Designing a small helical binder for GrpE

A binder for the nucleotide exchange factor GrpE has to cover a long, mostly greasy surface that is bordered by charges. The site runs along target helices rich in leucine, isoleucine and valine, then onto strands bearing aromatic rings. The chemical problem is to bury those nonpolar side chains while leaving the charged ones with water or a partner.

The target sequence is: MRRREMNKIICVDCGNGDEVPFKPDEDRPVYCKECFQKHRTSPQNTKRVLDLESELETLKVEFEKSKKDYSYLYADFDNYKKLKEQDLLNAKMKSRIDVIKHLIELYEDINRVVKNSKDFENLSESIETVILKLEQIFKFESVEPIEVKTGEKFDPSLHRVVEEISTDDYGDNIICKEIKKGYKISGNVFQFSEVAVSQSESNTKEENVNVRN

The starting design is: SKSLAERLEEVMPMLEVLFDRAVDESDDDDDDDDDDDDRELFRLLSRIMSKLEALIRILKRNS

Predicted structure:
């Protein structure tokens, strides 16, 4: 019969004494049979650790994918931005060249009309053709005058006040007169209308003019 | 209903607006080496405006 050496231990969980057939390692916690079985059969803690490790790994993969996707998106956006900057530059150059071409053609047409004005051929018809060509150019370039109506309130998005007129016929800041015609290009104000506005008598005419520039 | 002279007088400032736009686009994008191109554009516009004024005078004289 082989004799088993039994060693006394104190369980770290319950504090009860027990005996084991091996010598306890001083560096390790030792459990009684009952508490050891609970540790072996406590799958909730083991499952929770494994679940958390799996979740952490999934999040790491998702993070790296998102980071990679962001890098690709940023590069694509940067390339798109550079292409649109170049497209804008090219469009500006084309617009300038097109205006120059229209001006050269117009100059040649006007010269022919002036040169032939003595020949008694339909001078009026020739001049009307030049005007129609000008009107076509303005339509193509979307150039239009800003309409200014006397008696309306001044609009700082369309008008600039360059003069104040002392009168009682209108309220304050009402357009009395168009001083200089303004223009829009493609619906955007290119040149503001310069207007004179009304102020009541004893107004501050010079004070308002001094605020210009 | 408007006379041809009046119609020509109305289009002259609109033509100046087109010119001013073309100059502004050049100034925003170009180096200093393009001053000769702007000078030629000014000369072309000046010639066109002078010829339009001549046409207006002919129209007013004959009306």
């Amino acid at each position: 019969m082989r004799r088993r050496e039994m060693n006394k231990i104190i369980c770290v969980d319950c504090g009860n004494g027990d005996e084991v057939p091996f010598k306890p390692d001083e560096d390790r916690p030792v459990y009684c049979k009952e508490c050891f079985q609970k540790h072996r059969t406590s799958p909730q803690n083991t499952k929770r650790v494994l679940d958390l490790e799996s979740e952490l790994e999934t999040l790491k993969v998702e993070f790296e994918k998102s980071k990679k996707d962001y890098s690709y998106l940023y590069a694509d956006f940067d390339n798109y931005k550079k292409l649109k900057e170049q497209d804008l530059l090219n469009a500006k150059m084309k617009s300038r060249i097109d205006v120059i071409k229209h001006l050269i053609e117009l100059y040649e047409d006007i010269n022919r009309v002036v040169k032939n004005s003595k020949d008694f051929e339909n001078l009026s018809e020739s001049i009307e053709t030049v005007i129609l060509k000008l009107e076509q150019i303005f339509k193509f370039e979307s150039v239009e005058p800003i309409e200014v109506k006397t008696g309306e309130k001044f609009d700082p998005s369309l008008h600039r006040v360059v003069e104040e007129i002392s009168t009682d016929d209108y309220g304050d800041n009402i357009i009395c007169k168009e001083i200089k015609k303004g223009y829009k290009i493609s619906g955007n104000v290119f040149q503001f209308s310069e207007v004179a506005v009304s102020q009541s008598e004893s107004n501050t005419k010079e004070e308002n003019v001094n605020v210009r520039n | 209903s408007k006379s041809l002279a009046e119609r020509l007088e109305e289009v002259m400032p609109m033509l100046e607006v087109l010119f001013d736009r073309a100059v502004d686009e050049s100034d925003d994008d170009d180096d200093d080496d393009d001053d000769d191109d702007d000078r030629e554009l000014f000369r072309l516009l000046s010639r066109i405006m002078s010829k339009l004024e001549a046409l207006i005078r002919i129209l007013k004289r004959n009306s």

This 63-residue minibinder has two helices joined by an acidic loop. Each candidate carries swaps in the binder and is compared with the current lead, initially the starting design. All the structures and binding outcomes here are computed, and none has been measured.

The first candidate changes lysine 51 to leucine and leucine 55 to glutamate, and computed binding goes down sharply. In the lead, these second-helix residues cover the target's Tyr107, Ile110, Val113 and Val114. The model cannot place the variant reliably. Putting a charge against two valines is a plausible cause, though the swaps are not tested separately.

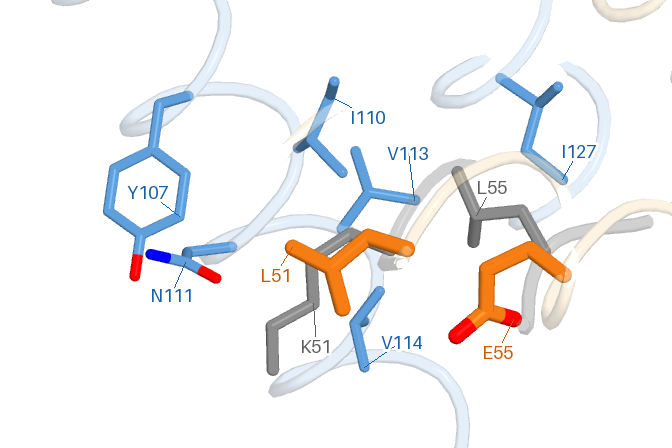
Leucine 55 to glutamate and lysine 51 to leucine, overlaid on the earlier pose near target Tyr107, Ile110, Val113 and Val114, with old side chains gray, new ones orange and target residues blue. Each close-up shows one of several predicted models, with close polar atoms joined by dashes; the discussion ignores those that don't recur across predictions.

Changing arginine 7 to lysine and methionine 14 to leucine, both in the first helix, is predicted to weaken binding greatly. Arg7 forms salt bridges with the target's Glu128 and Glu135, while Met14 nestles against its Phe138, Val143 and Tyr183. No dependable pose emerges. Although both swaps look conservative, lysine offers fewer hydrogen bonds than arginine, and leucine lacks methionine's flexible reach.

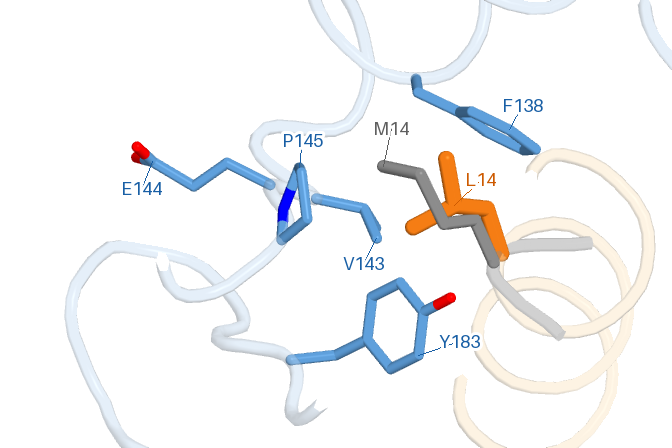
Methionine 14 to leucine, beside target Phe138, Val143 and Tyr183.

With leucine 8 to methionine and aspartate 38 to arginine, the candidate comes out far behind in the prediction. Leu8 rests on the target's Ile127 and Ile131, and Asp38, in the second helix, pairs with target Arg96. The variant's position is uncertain, but replacing that salt bridge with two facing positive charges could well hurt.

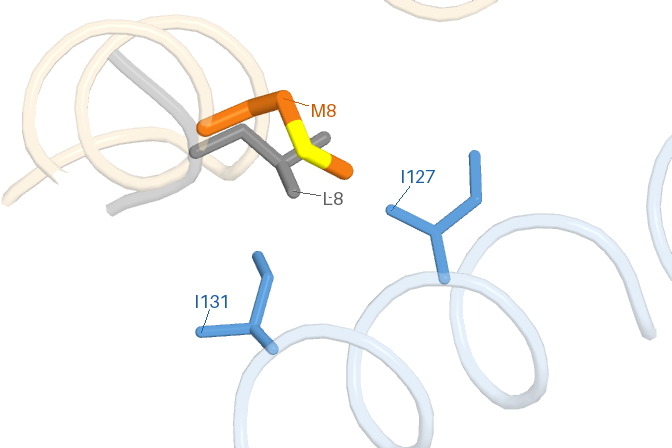
Leucine 8 to methionine, beside target Ile127 and Ile131.

For proline 13 to valine with alanine 22 to serine, the predicted effect is strongly negative. In the first helix, Pro13 leans on target Tyr183 and Ala22 just grazes target Arg96 and Val99. These modest contacts do not explain so large a drop, and the variant yields no trustworthy pose to inspect.

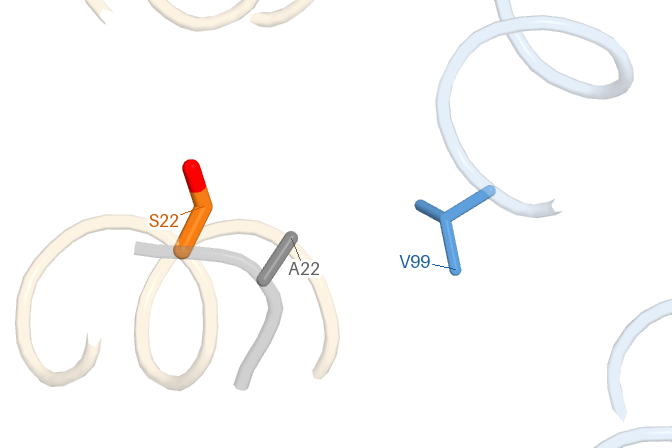
Alanine 22 to serine, overlaid on the earlier pose near target Val99.

A candidate carrying leucine 41 to methionine and leucine 59 to methionine is less likely to bind, by the model. On the second helix, Leu41 brushes the target's Ile100 and Leu103, and Leu59 sits against its Ile127. The new complex is poorly defined. Methionine keeps the greasy character, but its floppier chain may cost more to hold in place.

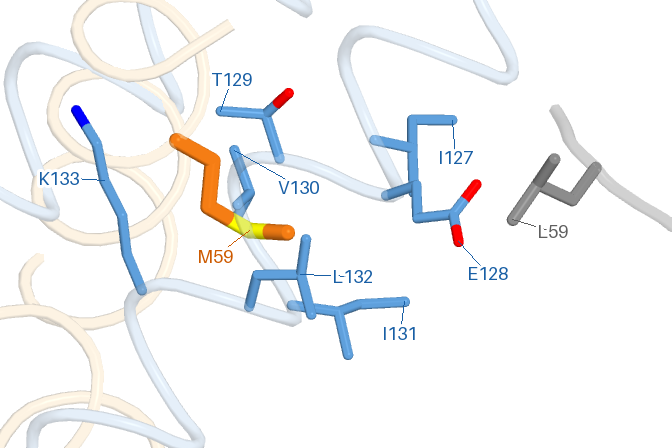
Leucine 59 to methionine, overlaid on the earlier pose near target Ile127, Val130 and Ile131.

Swapping only methionine 14 to glutamine makes computed binding go down. Glutamine is similar in length, but brings a polar amide to the spot among target Phe138, Val143 and Tyr183, and the model no longer settles on a pose. This isolated swap suggests that the spot needs a nonpolar occupant.

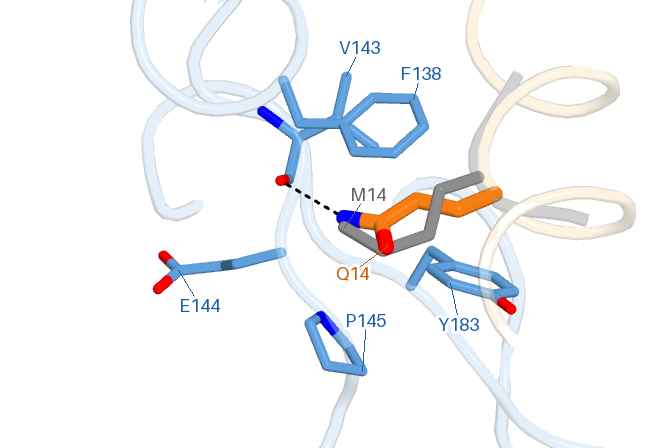
Methionine 14 to glutamine, beside target Phe138, Val143 and Tyr183.

Proline 13 to isoleucine, combined with methionine 14 to asparagine, is predicted to weaken binding severely. Both original residues touch target Tyr183, and the variant has no reliable placement. Asparagine is short as well as polar, so it probably fills methionine's space badly, though the loss of proline may also contribute.

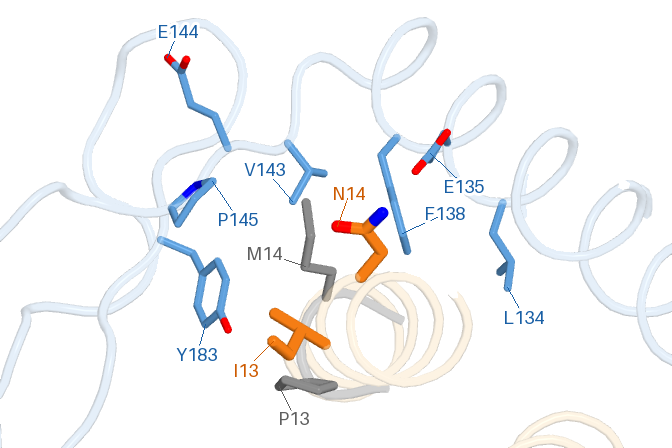
Methionine 14 to asparagine and proline 13 to isoleucine, overlaid on the earlier pose near target Phe138, Val143 and Tyr183.

The next candidate takes leucine 15 to phenylalanine and leucine 44 to histidine, and it is much less likely to bind, by the model. First-helix Leu15 is surrounded by the target's Leu103, Leu106, Leu134 and Phe138, while second-helix Leu44 lies on its Leu103, Ile104 and Tyr107. With no convincing pose, crowding by phenylalanine and burial of a polar histidine both remain possible explanations.

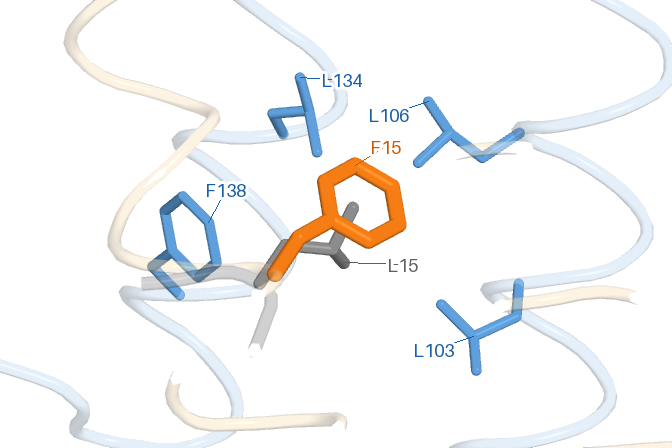
Leucine 15 to phenylalanine, overlaid on the earlier pose among target Leu103, Leu106, Leu134 and Phe138.

On its own, isoleucine 48 to valine comes out behind in the prediction. Ile48 presses against target Leu103 and Tyr107 from the middle of the second helix. Valine is one carbon smaller and may leave the packing loose in this design, but the variant's pose is too uncertain to confirm that.

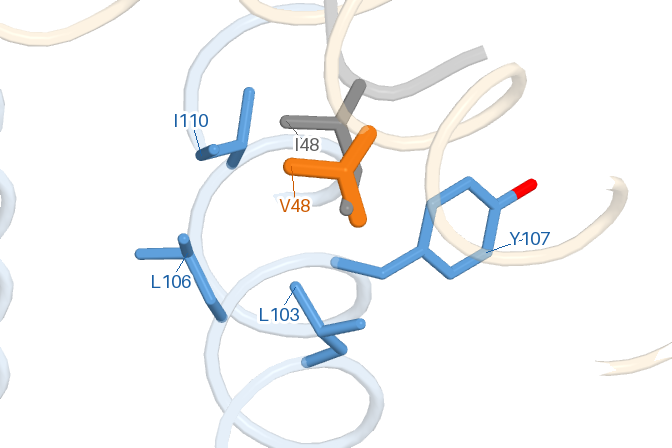
Isoleucine 48 to valine, beside target Leu103, Leu106, Tyr107 and Ile110.

Changing serine 26 to asparagine leaves computed binding about where it was. This loop serine hydrogen-bonds to target Arg96, whereas asparagine only rests against it. The bond seems to be worth little, perhaps because water can supply a replacement. The starting design remains the current lead.

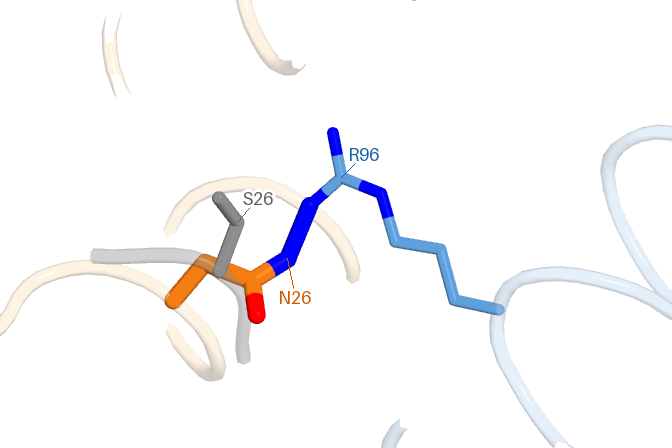
Serine 26 to asparagine, beside target Arg96.

When aspartate 38 to glutamate is paired with leucine 59 to aspartate, computed binding goes down steeply. Glutamate retains the charge that pairs with target Arg96, albeit on a longer arm. Aspartate, however, brings a charge to where Leu59 covered target Ile127. That makes it the likelier culprit, although the model offers no firm pose and the swaps come together.

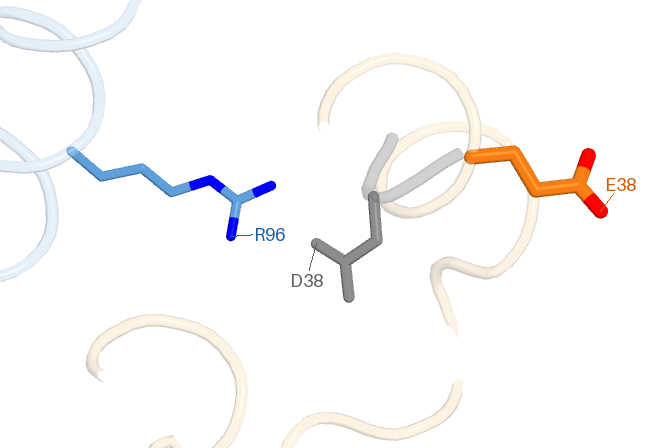
Aspartate 38 to glutamate, overlaid on the earlier pose near target Arg96.

The predicted effect of isoleucine 58 to leucine is roughly neutral. Near the end of the second helix, Ile58 lies against target Ser117, while leucine only skims Ser117 and Leu123. Elsewhere, binder Leu41 settles onto target Ile100. This edge position appears to accept either shape, and the lead is unchanged.

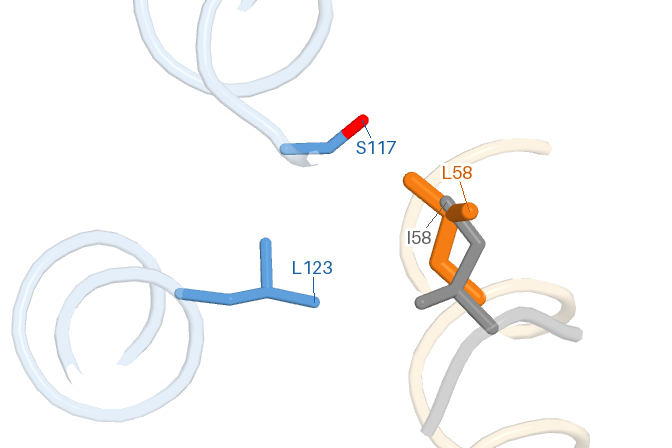
Isoleucine 58 to leucine, beside target Ser117 and Leu123.

Swapping aspartate 20 to arginine is predicted to strengthen binding. Asp20, in the first helix, sits against Phe190 on the target's strands. Arginine keeps that contact and adds a hydrogen bond to target Gln191. Its long chain and flat, positive tip plausibly suit an aromatic neighbor better than a short acid does. This candidate becomes the current lead.

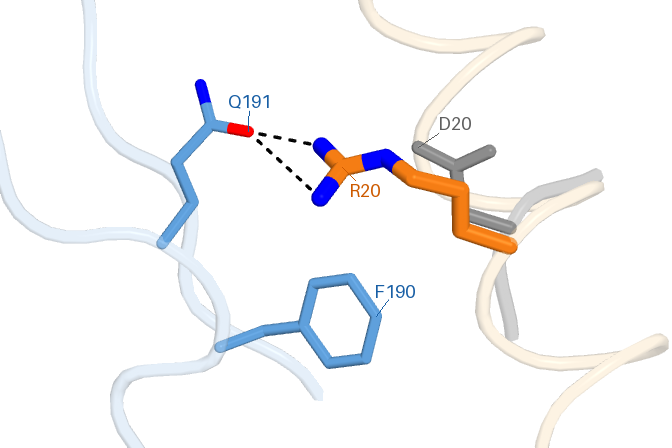
Aspartate 20 to arginine, beside target Phe190 and Gln191.

Adding leucine 41 to tyrosine and isoleucine 48 to valine to that lead has a large negative predicted effect. Tyr41 lies against target Val99, Ile100 and Leu103, where leucine made only glancing contact. Val48 keeps target Tyr107 but trades Leu103 for Leu106, and binder Leu55 loses target Val113. The bulky ring may shift the second helix, though valine could share the blame.

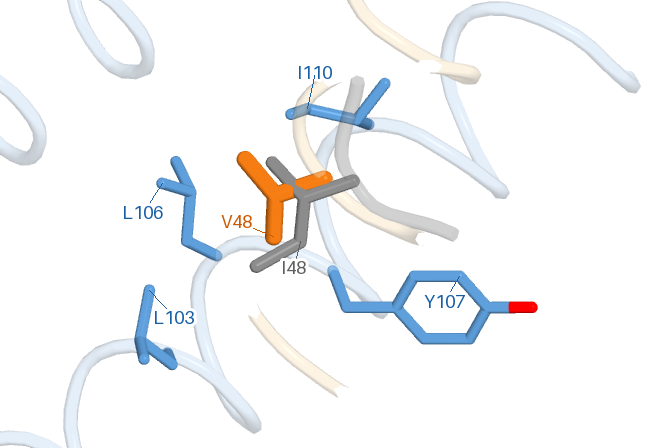
Isoleucine 48 to valine, among target Leu103, Leu106, Tyr107 and Ile110.

Glutamate 25 to aspartate makes no real difference to computed binding. From the loop, Glu25 only brushes the target's Lys92 and Ser95, and the shorter aspartate has no lasting contact. There was apparently little to lose, and the swap is not kept.

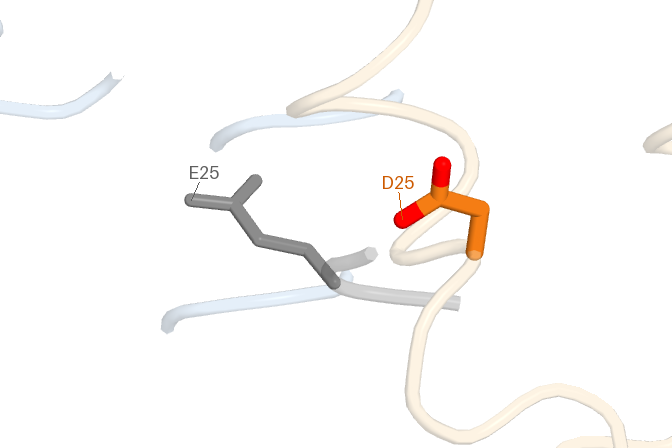
Glutamate 25 to aspartate, with the old binder overlaid on the new pose and no target residue close enough to draw.

With arginine 21 to tyrosine and lysine 51 to glycine, computed binding goes up. Arg21 had a salt bridge to target Glu141 and a hydrogen bond to its backbone. Tyrosine gives up both but stays on target Ile185 and Phe190, nonpolar neighbors that may suit a ring. Gly51 loses lysine's packing against target Tyr107 and only grazes Ile110 and Val114, while binder Pro13 leaves target Tyr183. Lost contacts do not readily explain a gain, and neither swap can be credited alone. Both pass into the current lead.

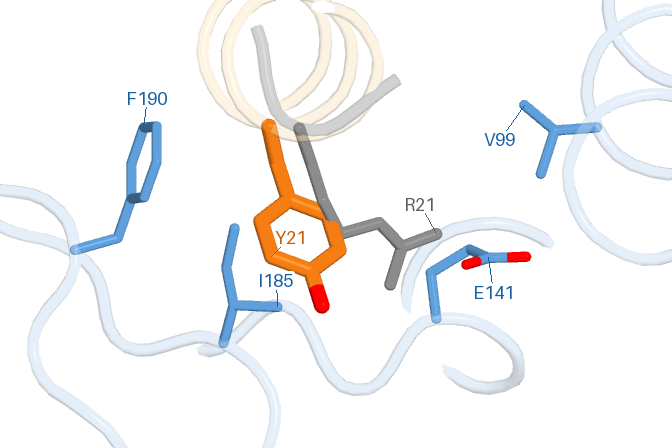
Arginine 21 to tyrosine, beside target Glu141, Ile185 and Phe190.

A candidate with leucine 18 to tryptophan and isoleucine 48 to valine comes out ahead in the prediction. First-helix Leu18 touched target Phe138 and Glu141. Tryptophan keeps these and also reaches Val99, His102, Leu103, Ile137 and Val143, apparently filling room that leucine left empty. Val48 holds target Leu103 and Tyr107 and adds Leu106, while binder Phe19 and Leu45 gain target Val99 and Leu103, respectively. Since valine fared poorly in earlier designs, tryptophan is the likelier source of the gain, but it is never tested alone. Both swaps are kept.

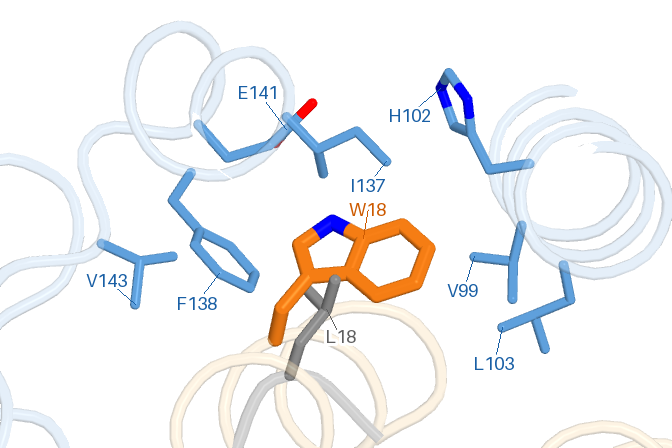
Leucine 18 to tryptophan, among target Val99, His102, Leu103, Ile137, Phe138, Glu141 and Val143.

That candidate is the best overall, with a confidently modelled interface and predicted binding far above the start. It carries Trp18, Arg20, Tyr21, Val48 and Gly51.

Its sequence is: SKSLAERLEEVMPMLEVWFRYAVDESDDDDDDDDDDDDRELFRLLSRVMSGLEALIRILKRNS

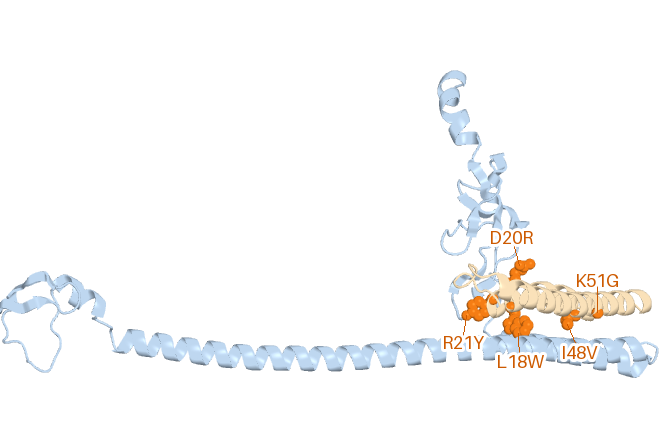
The whole final complex, with the target pale blue, the binder pale orange and side chains that differ from the start as orange spheres.

For this target, the predictions favor continuous nonpolar packing from both binder helices. On the first, that means methionine at 14 against target Phe138, Val143 and Tyr183, aliphatic side chains at 8, 11 and 15, and a large aromatic at 18 between target Leu103 and Phe138. On the second, aliphatic residues at 41, 44, 45, 48, 52, 55 and 59 cover the target from Ile100 to Ile127. Valine at 48 succeeds only in the design with Trp18, and glycine at 51 only alongside Tyr21.

Around that core, the predictions favor arginine at binder position 20 and, more tentatively, tyrosine at 21, both against target Phe190. Arg20's hydrogen bond to Gln191 is absent from the final model, so its packing may matter more. The best design also keeps Arg7 facing target Glu128 and Glu135, and Asp38 facing target Arg96. Binder positions 25, 26 and 58 tolerate the small changes tried.

The clearest thing to avoid is a polar side chain at binder position 14. Paired swaps also caution against acids at 55 or 59, a positive charge at 38, and rings at 15, 41 or 44, although none of these is tested alone.